# Reading a nanobody interface on a DUF1428 protein

Our starting design was a 126-residue nanobody that rested mainly through its CDR3 loop on the target, a DUF1428 domain-containing protein from Rhodobacterales.

Target sequence: MAYTDLFIAPISAAKKDDYTAFCMETQKMILGYGALACSDFWPDDVPDGKLTSLPLAVMLEDGEAVTVGLVVWPDKATRDAGWEKMMSDASNMEMPFDGKRLIFGGFTTIAETRA

Starting nanobody: QVQLVESGGGLVQAGGSLRLSCAASGRTSDLQVMGWYRQAPGKQRELVAAIDTRGRTGYGDFVKGRFTISRGNAKNTVYLQMNSLSVEDTAVYYCAASDHAIMRPYYRHPEFYDYWGQGTQVTVSS

Modelled complex:
């Protein structure tokens, strides 16, 4: 039933505050479109990897932080409509990240356990 | 690695229609997003329409339902059907493509597109 978008992006470490402000602004918009939850994370303990890793997946450069974001939606239809509306509403936003290295995808929930 | 060639531009009367075509050649199997931008003299390049491999579309606000982007069967061609044209639509129209996925909210960011055509002039006379 629930539908989740996952985002992974490289952010200049010097832009952490700008990125945080961008996340807060976009989260308000996304919740207004009917999303159930939004979370954005800054790296703390992220392995460098050899065959694969989060840094390798986004071609992380020196001085960058690999970030993760999640958006939970009630269903795919609400999610699709939300992203369409955001394209118009966010037309003036500056992007604090390299969109060419943005990784994203939509996922259905196959298992969930709550405390 | 990818070349984009636009066609279908020209002179049209206000209220008229045009259909633009863009053919991609080269390593086209990797293209994830294709679309159209336009640039009028003295203005910044702006999104007209974009479409991804799953048929998801995005349009510039000024389009207001007048234009429709579609992909050809071979998926290396995109079309822009432009109806109800006005003088404000006069611009050079550029085909753009990316071999990376672009999330729909970000279709309007030209820096995310890897390949650009030479442009085709559309002139709308009053």
């Amino acid at each position: 039933m629930a539908y989740t978008d996952l985002f992974i992006a490289p952010i200049s470490a010097a832009k952490k505050d700008d990125y945080t402000a961008f996340c807060m602004e976009t989260q308000k918009m996304i919740l207004g479109y009917g999303a159930l939850a939004c979370s954005d994370f800054w790296p703390d303990d992220v392995p460098d990897g050899k065959l694969t890793s989060l840094p390798l997946a986004v071609m992380l450069e020196d001085g960058e932080a690999v970030t993760v974001g999640l958006v939970v939606w009630p269903d795919k239809a609400t999610r699709d409509a939300g992203w369409e509306k955001m394209m118009s509403d966010a037309s003036n936003m500056e992007m604090p990240f390299d969109g060419k290295r943005l990784i994203f995808g939509g996922f259905t929930t196959i298992a969930e356990t709550r405390a | 690695q990818v070349q984009l060639v636009e066609s279908g531009g020209g002179l049209v009367q206000a209220g008229g229609s045009l259909r633009l075509s863009c053919a991609a050649s080269g390593r086209t199997s990797d293209l994830q997003v294709m679309g159209w931008y336009r640039q009028a003299p003295g203005k910044q390049r702006e999104l007209v329409a974009a479409i991804d491999t799953r048929g998801r579309t995005g349009y510039g606000d000024f389009v207001k339902g007048r234009f429709t982007i579609s992909r050809g069967n071979a998926k290396n061609t995109v079309y822009l059907q432009m109806n109800s044209l006005s003088v404000e639509d006069t611009a050079v129209y550029y085909c753009a493509a990316s071999d990376h996925a672009i999330m729909r909210p970000y279709y309007r960011h030209p820096e995310f597109y890897d390949y650009w055509g030479q442009g085709t002039q559309v002139t709308v006379s009053s």

Every structure and every change in binding here was computed rather than measured. Numbering runs sequentially along each chain, without an antibody scheme.

The binder's Ala101, Met103 and Pro105 covered a hydrophobic patch formed by target Phe7, Trp83, Met86 and Phe104. Further along, the loop lay over target Met87 and Met95. Binder Arg56, Arg104 and Asp114 made salt bridges with target Asp80, Glu84 and Lys100, respectively.

Each mutant was made from, and compared with, the best design so far, which I'll call the reference.

## M103W

M103W in the binder was predicted to strengthen binding greatly. This CDR3 methionine had touched target Phe7, Trp83 and Phe104; tryptophan kept those neighbours and reached Met86 and Leu102 too. Its broad ring probably filled the hydrophobic patch more completely. This mutant became the reference.

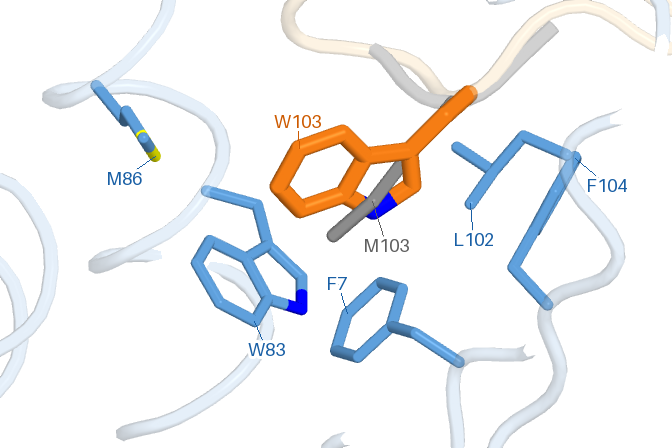
M103W beside target Phe7, Trp83, Met86, Leu102 and Phe104, with the old side chain gray, the new one orange and target residues blue. Only one of the repeated predictions is pictured each time, with dashes for its possible hydrogen bonds; the text counts only contacts that most of the models share.

## R56W

With R56W in place, the binder was expected to bind about the same. In CDR2, arginine had paired with target Asp80 while sitting near the positive Lys76 and Arg79. Tryptophan simply leaned on Asp80, so attraction and repulsion may have disappeared together. The reference stayed.

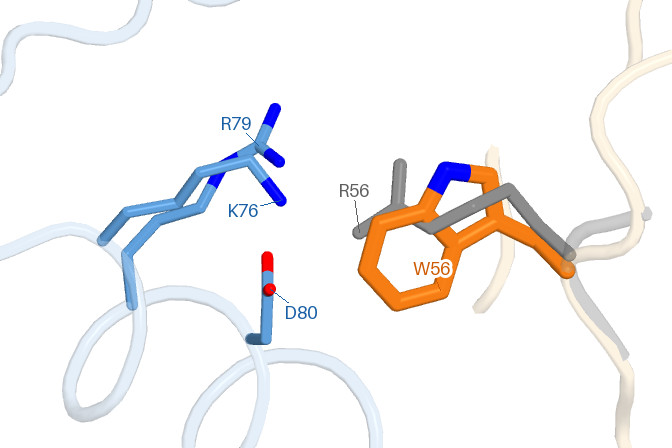
R56W with target Lys76, Arg79 and Asp80.

## R108S

The binder bearing R108S was modelled to engage the target more tightly than the reference. Serine kept the hydrogen bond to target Met87's backbone but gave up arginine's packing against Met87 and Ser91.

Now look at its CDR3 neighbours. Binder Tyr106 gained a hydrogen bond to the target backbone at Met93, and binder His109 did likewise at Ala90 and Ser91. A smaller residue perhaps let the loop settle, outweighing the loss of binder Arg104's salt bridge and Tyr106's contact with target Leu102. The replacement was carried forward.

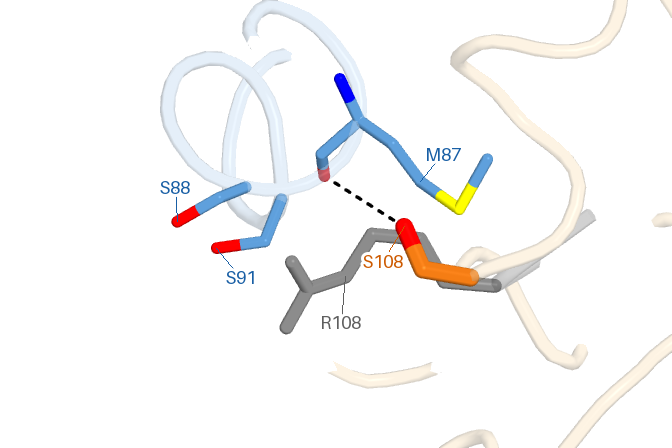
R108S with target Met87, Ser88 and Ser91.

## A101M

For A101M, predicted affinity fell below that of the reference. Methionine, like alanine, touched only target Phe104, while binder Tyr106 lost its hydrogen bond to target Met93. The extra bulk may have nudged the loop without finding a new partner. Alanine stayed.

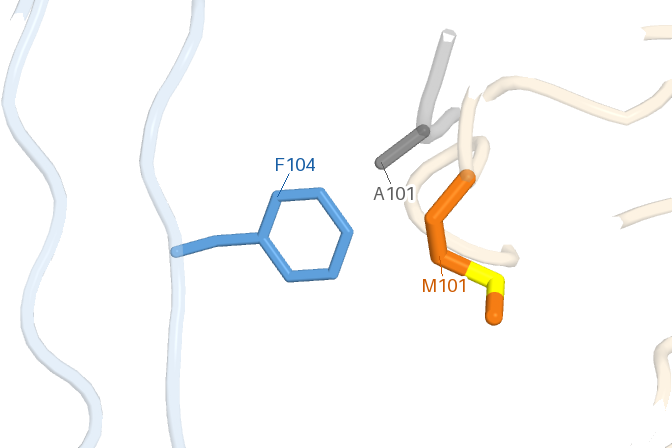
A101M against target Phe104.

## R104Y

R104Y, compared with the reference, produced roughly equivalent predicted binding. Arginine's hydrogen bond to the backbone of target Asp80 gave way to tyrosine packing on Trp83, Glu84 and Met87, while binder Ser108 and His109 lost contacts. Gains and losses apparently balanced, and arginine was kept.

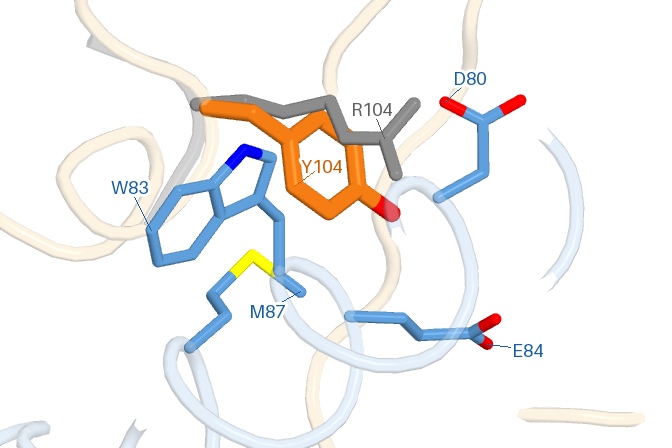
R104Y among target Asp80, Trp83, Glu84 and Met87.

## R56T

R56T strengthened the computed binding. By this stage binder Arg56 had no persistent contact with the target, and threonine had none either. Binder Arg104 gained packing against target Glu84, but the contacts do not really explain the improvement. This mutant became the reference.

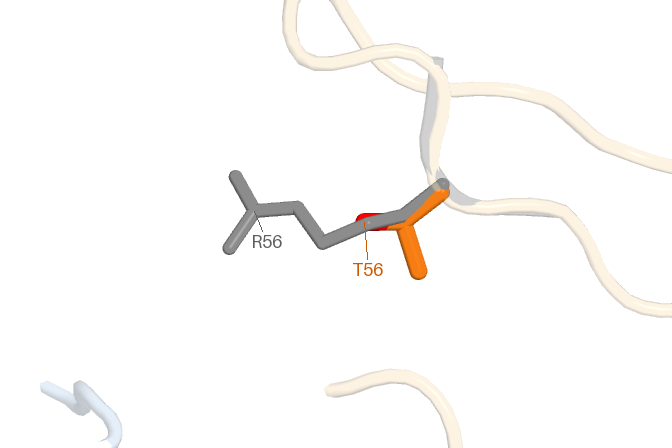
R56T, with no target residue near enough to be drawn.

## R104M

With R104M in place, the binder was predicted to hold the target about as well as before. Like tyrosine, methionine exchanged the hydrogen bond to target Asp80 for contact with Trp83, Glu84 and Met87. Packing along this helix again seemed a fair trade, and the reference was unchanged.

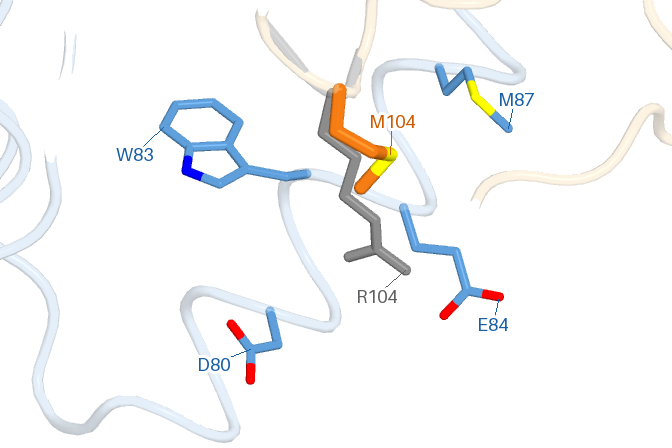
R104M with target Asp80, Trp83, Glu84 and Met87.

## W103Y

The W103Y mutant was expected to engage the target less tightly. Tyrosine still met target Trp83 and Phe104 but let go of Phe7, Met86 and Leu102, and binder Tyr106 and His109 lost some hydrogen bonding. The smaller ring presumably could not span the patch. Tryptophan stayed.

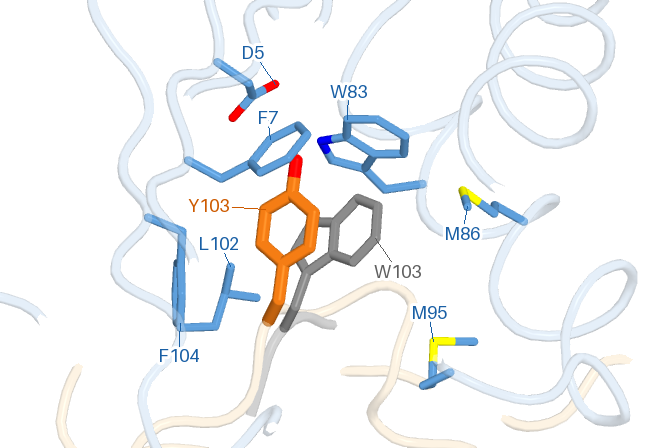
W103Y with target residues including Phe7, Trp83, Met86, Leu102 and Phe104.

## P105G

With P105G, modelled affinity diminished. Proline had rested on target Trp83 and Met86, whereas glycine only grazed Met87. Binder Trp103 also lost touch with target Leu102, and binder Tyr106 lost its hydrogen bond. Removing the ring probably cost both packing surface and loop stiffness, and proline was retained.

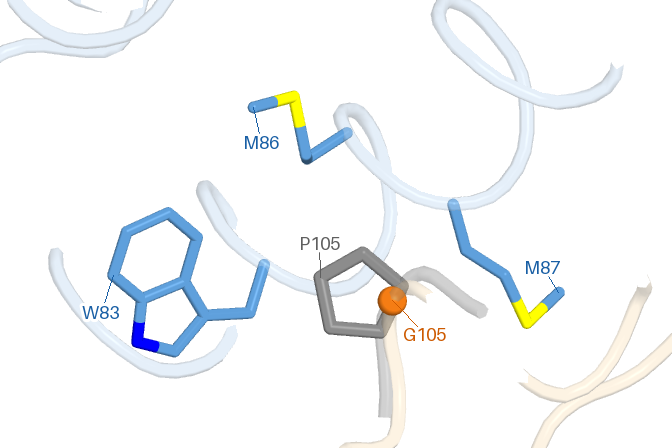
P105G beside target Trp83, Met86 and Met87.

## R104H

R104H produced far looser predicted binding than the reference. The whole pose shifted. Where arginine had contacted target Asp80 and Glu84, histidine hydrogen-bonded to Gly99's backbone and lay against Leu102 and Phe104. Binder Trp103 came away from target Phe7 and Trp83, which likely accounted for much of the damage. The replacement was dropped.

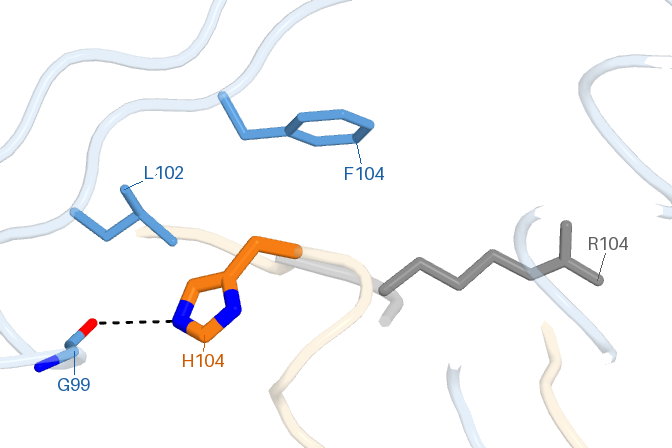
R104H near target Gly99, Leu102 and Phe104, with the old binder laid onto the new pose.

## Y107F

Y107F left predicted binding essentially as it was. Both rings lay against target Met87, suggesting that the tyrosine hydroxyl contributed little. The reference kept its tyrosine.

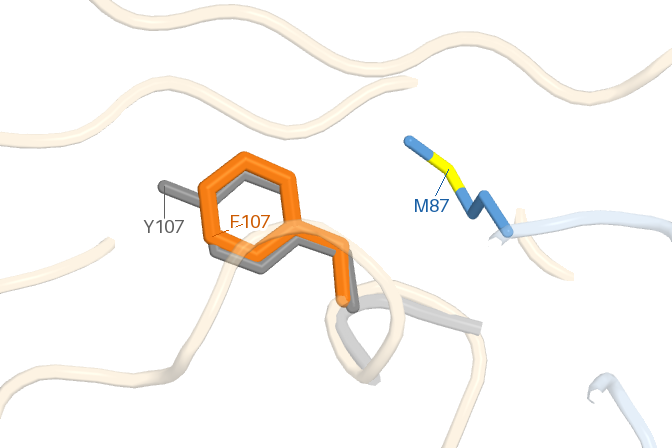
Y107F against target Met87.

## H109N

With H109N in place, the binder was expected to bind worse. Histidine had hydrogen-bonded to the backbone of target Ala90 and Ser91; asparagine found no lasting partner, and binder Tyr106's bond to target Met93 disappeared too. Asparagine can donate hydrogen bonds, but perhaps lacked the reach or geometry here. Histidine stayed.

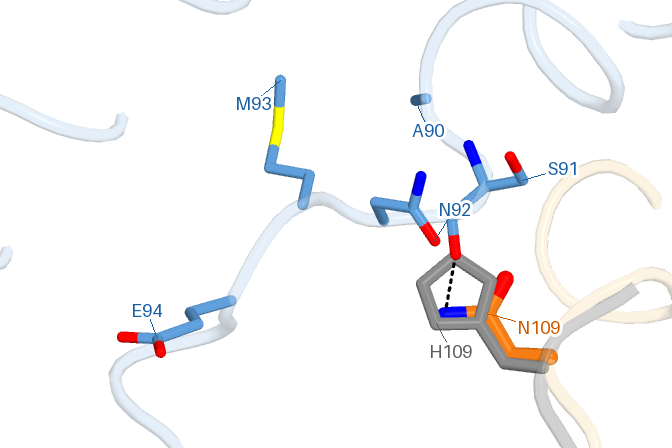
H109N alongside the target stretch from Ala90 to Glu94.

## S108F

The binder bearing S108F was modelled to engage less tightly than the reference. Serine by now only brushed target Met87 and Ser91, and phenylalanine packed against both. Yet binder Tyr106 traded its hydrogen bond to target Met93 for contact with Phe97 and Leu102. The added packing apparently did not compensate, and serine was kept.

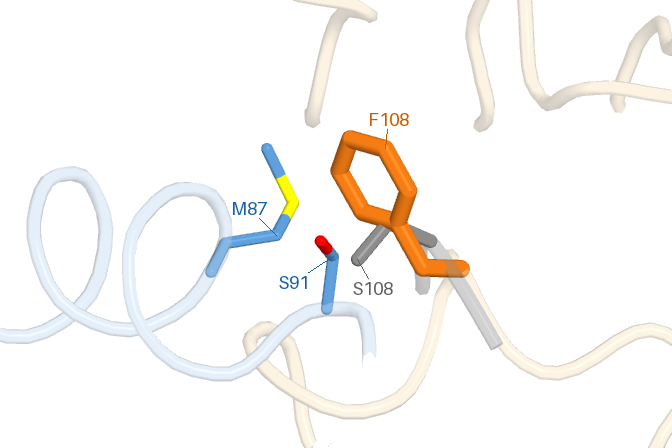
S108F with target Met87 and Ser91.

## R104P

For R104P, computed affinity declined. Proline gave up arginine's contacts with target Asp80 and Glu84 and touched target Phe104 instead. Unlike tyrosine or methionine, it offered the helix no packing in return, which may explain the difference. The reference stood.

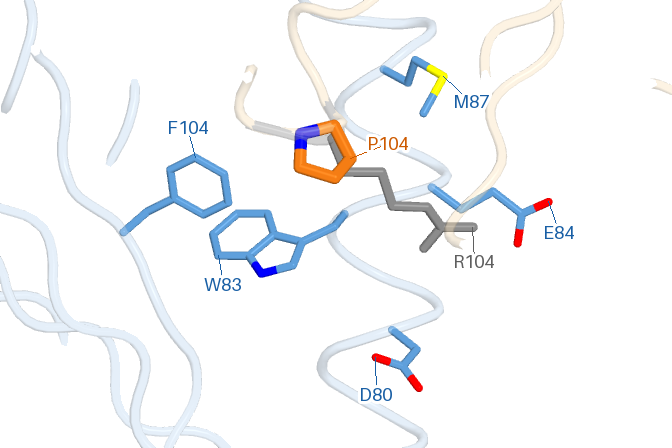
R104P with target Asp80, Trp83, Glu84, Met87 and Phe104.

## S108W

S108W, set against the reference, produced looser predicted binding. Where serine had made only glancing contact, tryptophan pressed on target Met87, Ala90 and Ser91. Binder Tyr106 and His109 gained packing but lost their hydrogen bonds to the target backbone. Bulk here again seemed to displace the neighbours, and serine remained.

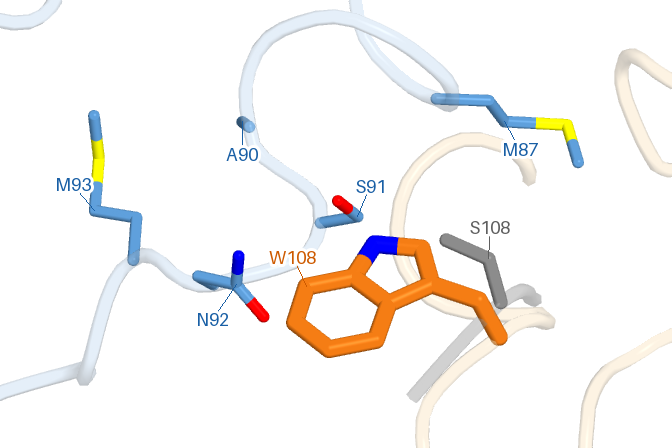
S108W with target Met87, Ala90, Ser91, Asn92 and Met93.

## M103W, R108S and R56T together

The best design overall carried M103W, R108S and R56T. It was predicted to bind far better than the start, with a confidently modelled interface.

Final nanobody: QVQLVESGGGLVQAGGSLRLSCAASGRTSDLQVMGWYRQAPGKQRELVAAIDTRGTTGYGDFVKGRFTISRGNAKNTVYLQMNSLSVEDTAVYYCAASDHAIWRPYYSHPEFYDYWGQGTQVTVSS

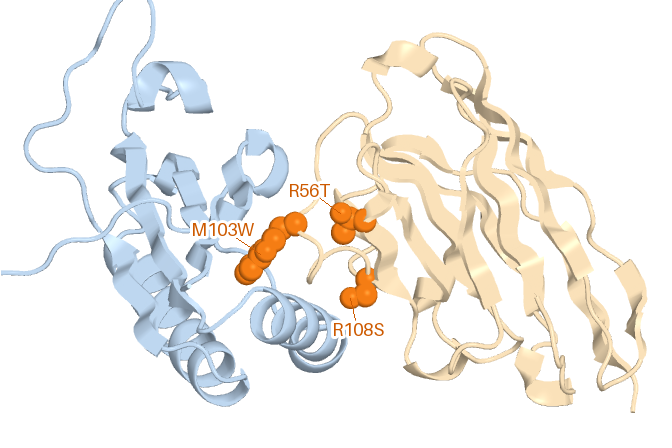
The final complex, with the target pale blue, the binder pale orange and the side chains that differ from the start as orange spheres.

So what does this target want from a binder? The predictions favored a CDR3 anchored by tryptophan at 103, spanning target Phe7, Trp83, Met86, Leu102 and Phe104, with a small alanine at 101 and a rigid proline at 105. They also favored a small serine at 108 and histidine at 109, with binder Tyr106 and His109 hydrogen-bonding to the target backbone. Binder Phe112 lay on target Met95 and Gly99, and binder Asp114 paired with target Lys100, though neither position was varied.

There was some freedom elsewhere in the binder. Position 107 accepted tyrosine or phenylalanine, and 104 accepted arginine, tyrosine or methionine, all of which reached the target helix. Threonine was preferred at 56, for unclear reasons.

The predictions argued against bulk at 101 or 108, a smaller ring at 103, proline or especially histidine at 104, glycine at 105 and asparagine at 109. They favored filling the hydrophobic patch while preserving the loop's hydrogen bonds to the target backbone.